Biochemist: The site on ribosomal protein L23a mixes greasy helix and strand side chains with charged loop residues. How does a nanobody cover the first kind while satisfying the second?

The target sequence is: MKKIEDNNTLVFIVDVKANKHQIKQTVKKLYDIDVAKVNTLIRPDGEKKAYVQLAPDYDALDVANKIGII

The starting nanobody, our binder, is: DVQLVESGGGLVQAGGSLRVSCAASGRTSDAYIMGWFRQAPGKEREFVAAIILIVIQTYYADSVKGRFTISRDSAKNTVYLQMNSLKPEDTAVYYCAASKSPTTTFREGSPDDDYWGQGTQVTVSS

Co-folded model of the target and the binder:
């Protein structure tokens, strides 16, 4: 996972078959955060990335530091 | 319901490699996390590795980190565990599991609401 902190946004590598709703719900429930917006793109190598903007009351840097702990 | 079928277990010499597979069928959209647990005779089942299905992220027990790799082929709904540098203490029945809830702490081995396979025996001879 790469993180981007511009505009309070995290970057995830996601299943190419996943839609924005599935990504939003998974991130919300798995990490216990609110998601404002999800954008996706598929890179030329076939890898799909999701840009997940957090709600204003959540800080992307704080969440990124916690993501490795399940 | 999700049905899980493991395969690829067997006998291997210490230092060797083996890959086990877990094929998922049925309502696979109900699963958020898939992974592997193992149970040696007389011991409690312990976590080995997990992969989050939608947001691709992997987790490993400290005892296998660097030696085992979990991966997924989403087209086949199959999760693999590549086991390298095997040791006799890796001998166990390896169980595939899938979590129904993204809020479940899969790593802690709290599987009452999860789906489980039948297990596949891995035996590492010294």
């Amino acid at each position: 996972m790469k993180k981007i902190e511009d505009n309070n946004t995290l970057v995830f590598i996601v299943d190419v078959k996943a839609n924005k709703h599935q990504i939003k719900q998974t991130v919300k429930k798995l990490y216990d955060i609110d998601v404002a917006k999800v954008n996706t793109l598929i890179r030329p190598d076939g890898e799909k990335k999701a840009y997940v903007q957090l709600a204003p009351d959540y800080d992307a840097l704080d969440v990124a530091n916690k993501i490795g702990i399940i | 319901d999700v049905q899980l079928v493991e395969s690829g277990g067997g006998l291997v010499q210490a230092g060797g490699s083996l890959r086990v597979s877990c094929a998922a069928s049925g309502r696979t959209s109900d699963a958020y996390i898939m992974g592997w647990f193992r149970q040696a005779p007389g011991k409690e089942r312990e976590f080995v590795a997990a992969i989050i299905l939608i947001v691709i992220q992997t987790y490993y027990a400290d005892s296998v980190k660097g030696r085992f790799t979990i991966s997924r082929d989403s087209a086949k709904n199959t999760v693999y565990l590549q086991m390298n540098s095997l040791k006799p203490e890796d001998t166990a029945v390896y169980y595939c599991a899938a979590s129904k809830s993204p809020t479940t702490t899969f790593r802690e081995g709290s599987p009452d609401d999860d789906y489980w396979g039948q297990g596949t025996q891995v035996t590492v001879s010294s």

Structural biologist: Its CDR2 lies against target residues F12 to D15 and a neighbouring helix, which CDR1 and CDR3 also touch. Numbering is sequential along each chain. All structures and binding effects here are model predictions, and experiments might disagree.

Biochemist: What do binder mutations I54S, Q57F, T105M and R107F do?

Structural biologist: In CDR2, I54 packs against target A18, Q22, I23 and T26 and makes a backbone hydrogen bond with D15, while Q57 hydrogen-bonds to target Y31. In CDR3, T105 has no steady contact and R107 grazes target I70. Predicted binding is much weaker, with no reliable pose. Losing isoleucine's nonpolar bulk is a plausible cause, though four mutations share the blame.

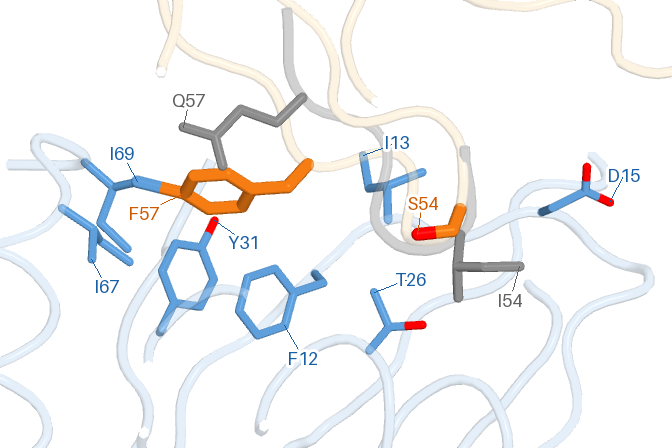
I54S and Q57F near target D15, T26 and Y31, with old side chains gray, new ones orange and target residues blue. Here and below, any dashes link polar atoms that lie close in one sampled model; the description keeps to bonds found in a majority of the models.

Biochemist: And I56F, Q57Y and T103P?

Structural biologist: I56 rests on target I13 and V14, with a backbone hydrogen bond to I13. Q57 bonds to target Y31, and T103 in CDR3 brushes target K29. This is a poorer predicted binder, and its placement is uncertain. Two new aromatic rings may crowd CDR2.

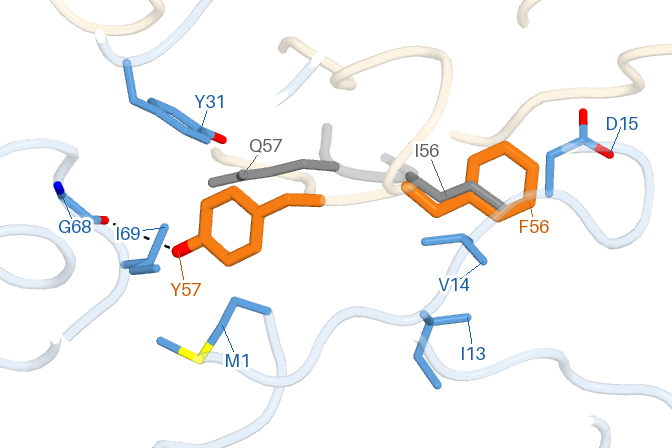
I56F and Q57Y with target I13, V14 and Y31.

Biochemist: What about adding charges with Y32E and T103K?

Structural biologist: Y32 in CDR1 leans on target T26, and T103 barely reaches target K29. Predicted binding is stronger, so this becomes the parent, the design that further mutations build on. E32 only grazes T26, and K103 target L30. Binder P102 gains packing on T26, while I54 loses target A18. The charges may complement target K29 and D32, though no salt bridge to either appears here.

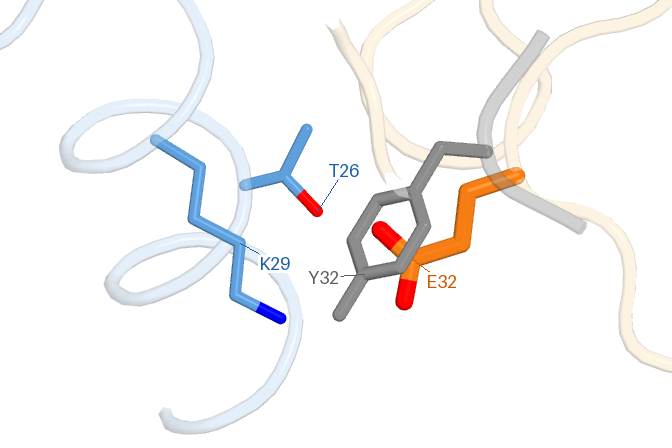
Y32E beside target T26 and K29.

Biochemist: How does that parent take I54N with I56F?

Structural biologist: I54 covers target Q22, I23 and T26, I56 covers target I13 and V14, and both make backbone hydrogen bonds. The variant is a far poorer predicted binder, without a dependable pose. Asparagine may be too polar for the helix face, or phenylalanine too bulky.

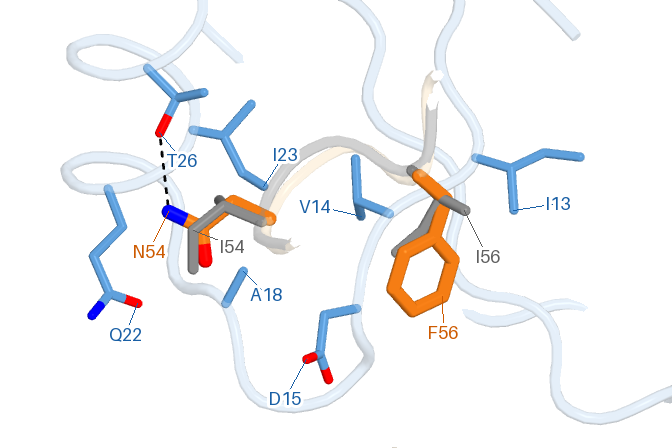
I54N and I56F among target I13, V14, D15 and I23.

Biochemist: Next are I33A in CDR1, and F106R and D113Y in CDR3.

Structural biologist: None of the old residues touches the target steadily. Predicted binding comes out stronger, and all three carry forward. R106 packs on target L30, while A33 and Y113 make no lasting contact. Binder E32 and K103 now form salt bridges with target K29 and D32 respectively, and I54 regains target A18. Arginine's long reach may help seat CDR3, but its share isn't isolated.

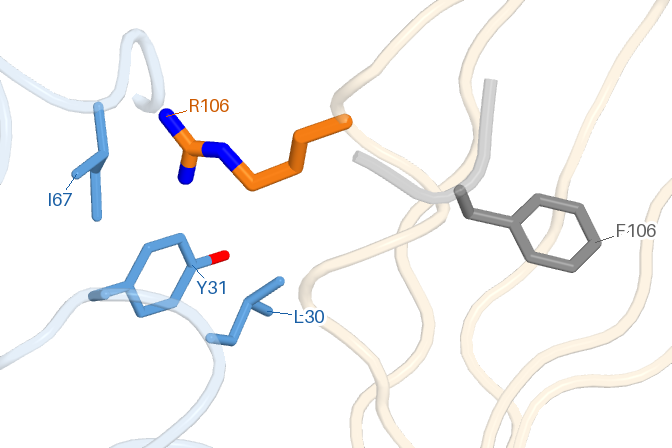
F106R near target L30 and Y31, with the old binder laid onto the new pose.

Biochemist: What happens with I52T and V55G in CDR2?

Structural biologist: I52 lies on target L30, and V55 against target F12 and T26. Predicted binding is far weaker, and no pose is trustworthy. Glycine removes the side chain from a nonpolar contact and loosens the backbone, which could be enough, although threonine may contribute.

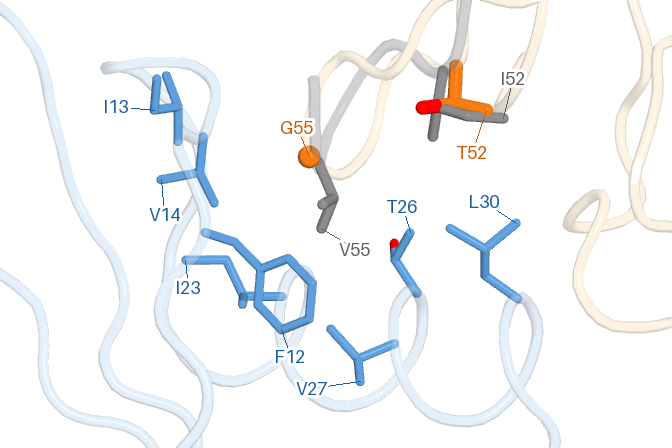
V55G and I52T near target F12, T26 and L30, with the variant laid onto the earlier design's pose.

Biochemist: And A31L in CDR1 with S101D in CDR3?

Structural biologist: Neither binder position has a steady target contact. The pair gives a better predicted binder and becomes the parent. The new side chains make no steady contact either, so the interface doesn't explain the gain.

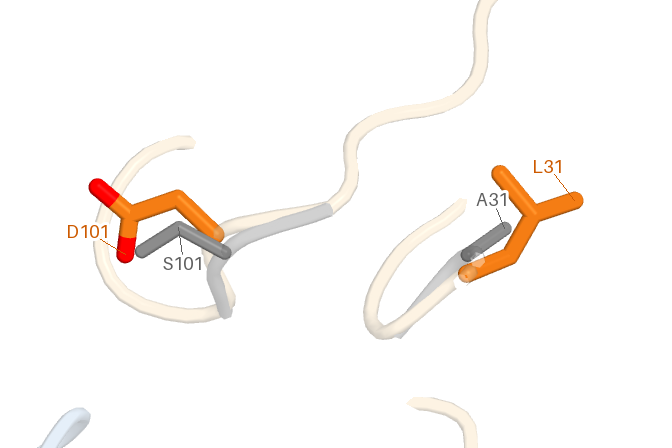
A31L and S101D, with no target residue close enough to draw.

Biochemist: Now a step within CDR3: K103T, T104I, R106K and P111D.

Structural biologist: K103 pairs with target D32. R106 packs on target L30 and hydrogen-bonds to its backbone, while T104 and P111 have no steady partner. Predicted binding is about the same, and the parent stays. K106 keeps both arginine contacts, as another long, positive side chain might. T103 only skims target K29 and L30, suggesting the salt bridge is dispensable in this combination.

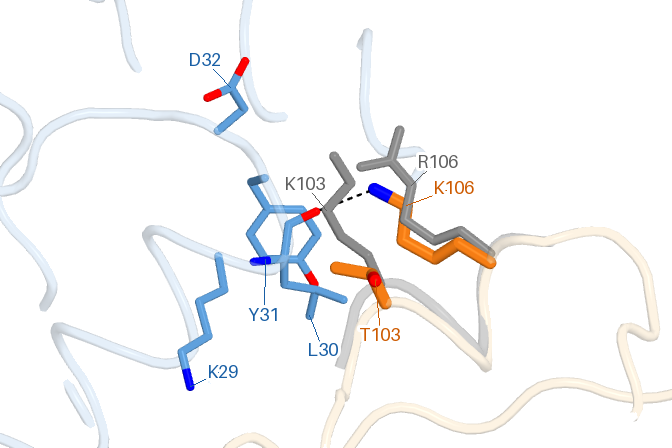
R106K and K103T by target K29, L30 and D32.

Biochemist: What of I56L and T105G?

Structural biologist: I56 has its packing on target I13 and V14 and its backbone bond to I13, whereas T105 has no regular contact. Predicted binding is essentially unchanged, so neither is kept. Leucine packs on target I13, V14 and D15 but lacks the bond. Binder R106 gains target Y31 as V55 loses F12, so gains and losses may cancel.

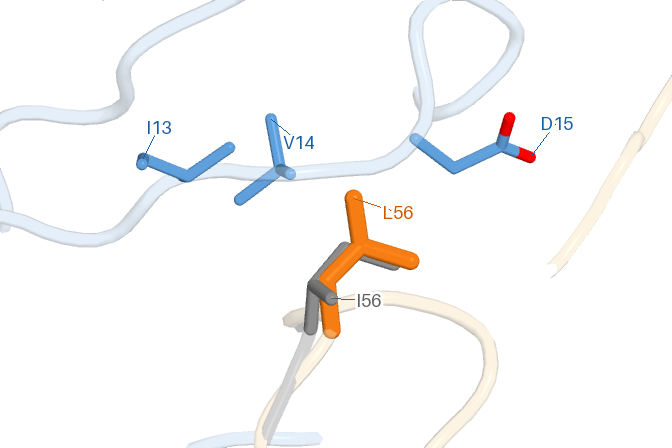
I56L against target I13, V14 and D15.

Biochemist: Then V55A and Q57L?

Structural biologist: V55 sits on target F12 and T26, and in this parent Q57 only brushes target F12, Y31 and I69. The result is a much poorer predicted binder. A55 barely reaches target I13, V14 and T26. L57 picks up target K2 and F12, and I56 adds D15, but these apparently cannot replace valine's packing.

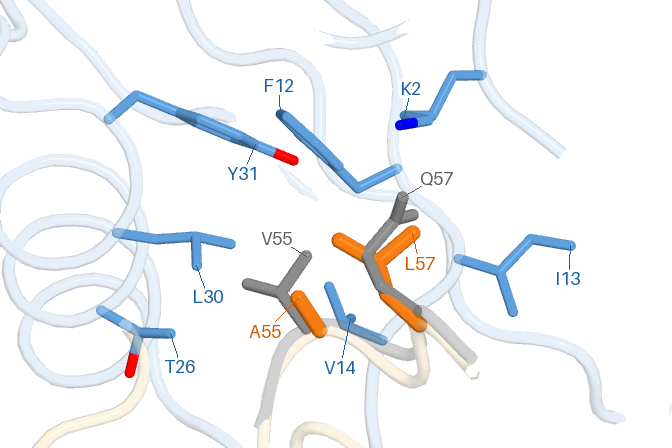
V55A and Q57L near target K2, F12 and T26.

Biochemist: How about T104I with T105P?

Structural biologist: Neither threonine engages the target steadily. Predicted binding holds about level, and the parent stands. The replacements also make no firm contact, which may explain the tolerance, though binder P102 loses its packing on target T26.

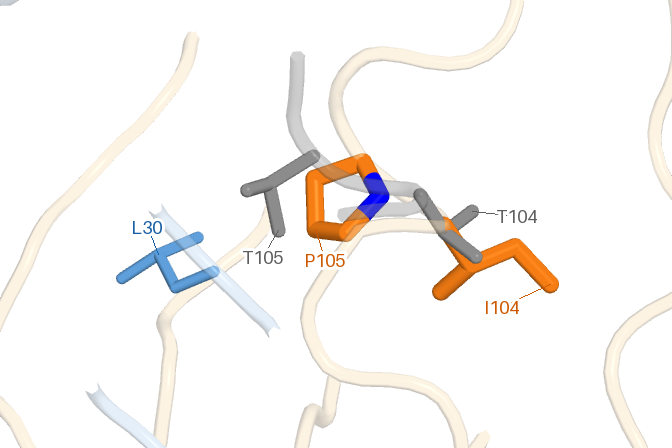
T105P and T104I near target L30.

Biochemist: Back in CDR2, what follows from L53I, I54D and I56L?

Structural biologist: L53 grazes target D15. I54 holds target Q22, I23 and T26, and I56 holds I13 and V14, each with its backbone bond. Predicted binding is much weaker, with no credible pose. Since I56L was tolerated earlier, suspicion falls mainly on aspartate, which would put a charge against the helix and near the like-charged target D15.

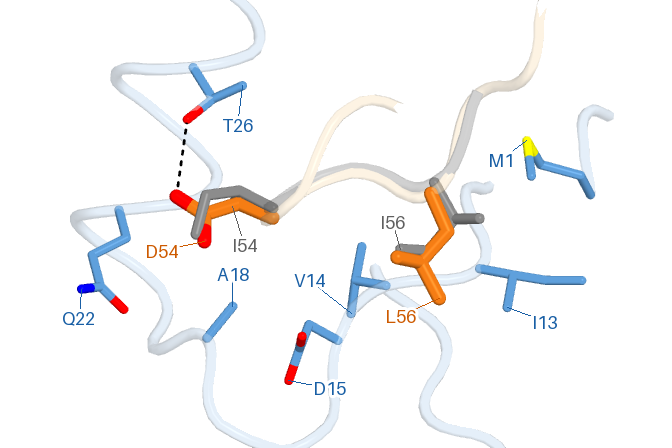
I54D and I56L near target V14, D15, Q22 and T26.

Biochemist: And V55I, K103T, T105R and R106F?

Structural biologist: V55 contacts target F12 and T26, K103 bridges to target D32, R106 grips target L30, and T105 has no steady partner. They make a poorer predicted binder. I55 adds target V27 and T103 packs on K29, but the salt bridge goes, F106 makes no steady contact, and binder P102 loses L30. K103T was tolerated before, so losing arginine's hydrogen bond or crowding position 55 seems likelier to matter.

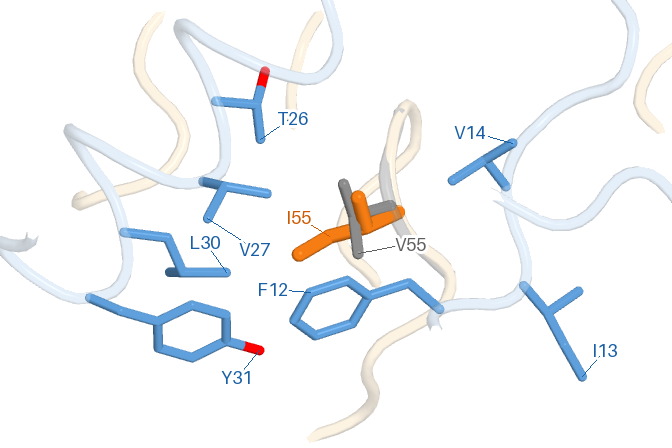
V55I among target F12, T26 and V27.

Biochemist: What do I52A and I56D do?

Structural biologist: I52 packs on target L30, and I56 lines target I13 and V14. Predicted binding barely moves, and the parent is retained. A52 just grazes L30, D56 has no steady contact, and V55 loses target T26. Other contacts may compensate: binder Q57 hydrogen-bonds to target Y31, framework R72 packs on target D15, and R106 bridges to target D32.

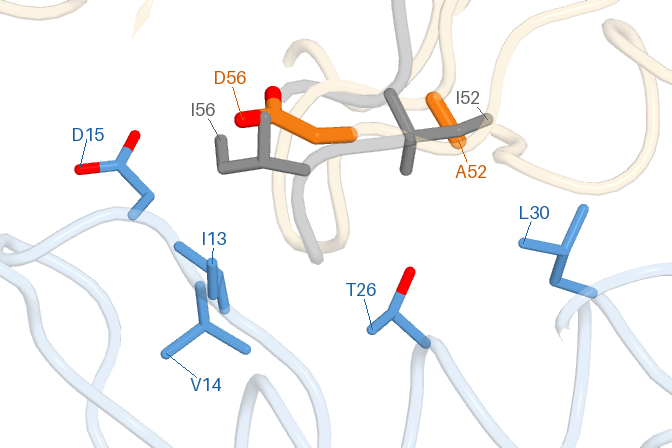
I56D and I52A near target I13, V14 and L30.

Biochemist: What about L53P, V55F and Y59F, all in CDR2?

Structural biologist: L53 lightly touches target D15, V55 packs on target F12 and T26, and Y59 skims target L30 and Y31. Predicted binding is far weaker. F55 reaches further, adding target V14, V27 and L30, yet binder I56 loses both its bond and its packing with I13, and binder S74 its hydrogen bond to D15. The ring may wedge the loop away, or proline may distort it.

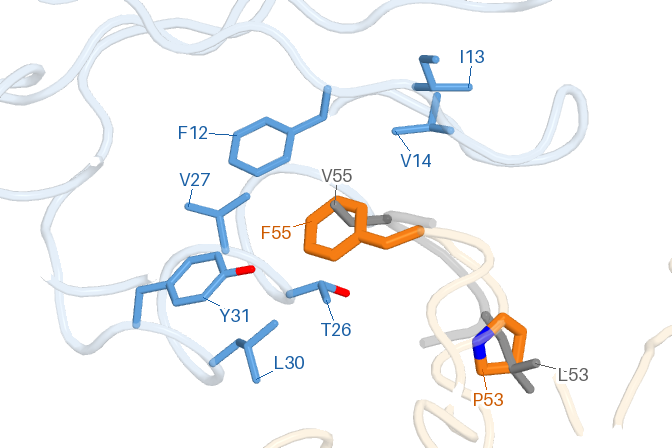
V55F and L53P near target F12, I13, V27 and L30.

Biochemist: And E32H, L53R, I54T and Q57N?

Structural biologist: Binder E32 hydrogen-bonds to target T26, I54 has its usual helix packing and D15 bond, and L53 and Q57 touch only lightly. This is a far poorer predicted binder, with no settled pose. Threonine keeps isoleucine's branching but is smaller and polar, fitting the earlier pattern at 54, though again other mutations accompany it.

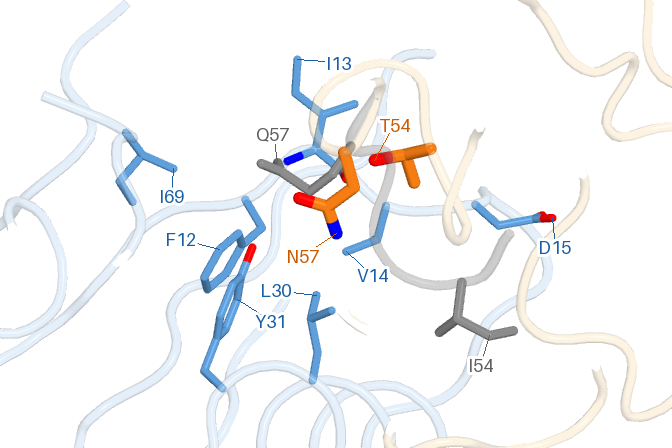
I54T and Q57N near target F12, D15 and Y31, with the variant laid onto the earlier design's pose.

Biochemist: How do I52N, K100Y, T105P and G109S fare?

Structural biologist: I52 rests on target L30, and the three CDR3 residues have no steady contacts. Predicted binding is stronger, and all four are kept. N52 leaves L30, and Y100 grazes target K29. Binder V55 now packs on L30 while R106 stops doing so, E32 packs on target T26, and I56 adds target D15. CDR2 may settle more snugly, but no single mutation can be credited.

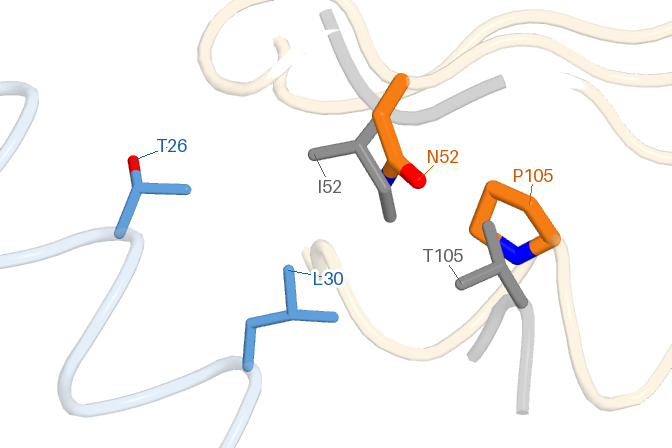
I52N and T105P near target T26 and L30.

Biochemist: Which design is best overall?

Structural biologist: That last one, a far better predicted binder than the start, with a confidently modelled interface. It carries A31L, Y32E, I33A, I52N, K100Y, S101D, T103K, T105P, F106R, G109S and D113Y.

Its sequence is: DVQLVESGGGLVQAGGSLRVSCAASGRTSDLEAMGWFRQAPGKEREFVAAINLIVIQTYYADSVKGRFTISRDSAKNTVYLQMNSLKPEDTAVYYCAASYDPKTPRRESSPDYDYWGQGTQVTVSS

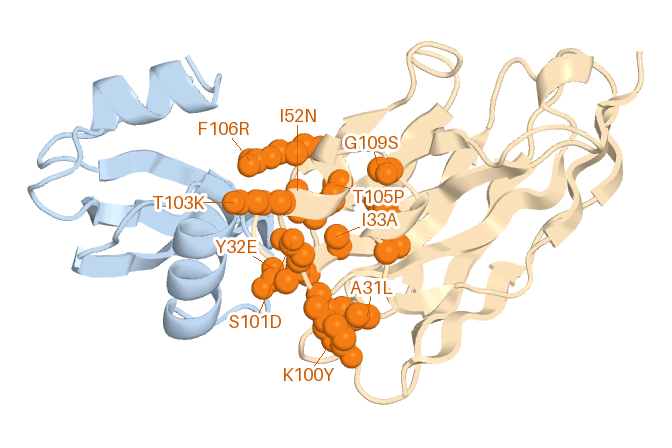
The final complex, with the target pale blue, the binder pale orange and side chains that differ from the start as orange spheres.

Biochemist: So what does this target want from a binder?

Structural biologist: The predictions favor an aliphatic CDR2 core: isoleucine at 54 against target Q22, I23 and T26, and valine at 55 against target F12, T26 and L30. Binder I54 and I56 add backbone hydrogen bonds to target D15 and I13, although 56 tolerates leucine, or aspartate alongside I52A. Position 52 need not be greasy.

Around that core, the favored design sets binder P102 on the target helix and supplies polar partners: E32 for target T26, Q57 for target Y31, R72 for target D15, K103 for target D32, and a long, positive residue at 106 for the backbone of target L30.

Avoid small polar or charged residues at 54, shrinking or enlarging 55, and aromatics at 56, 57 or 106. Each accompanies weaker predicted binding, always alongside other mutations, so these are patterns rather than isolated effects.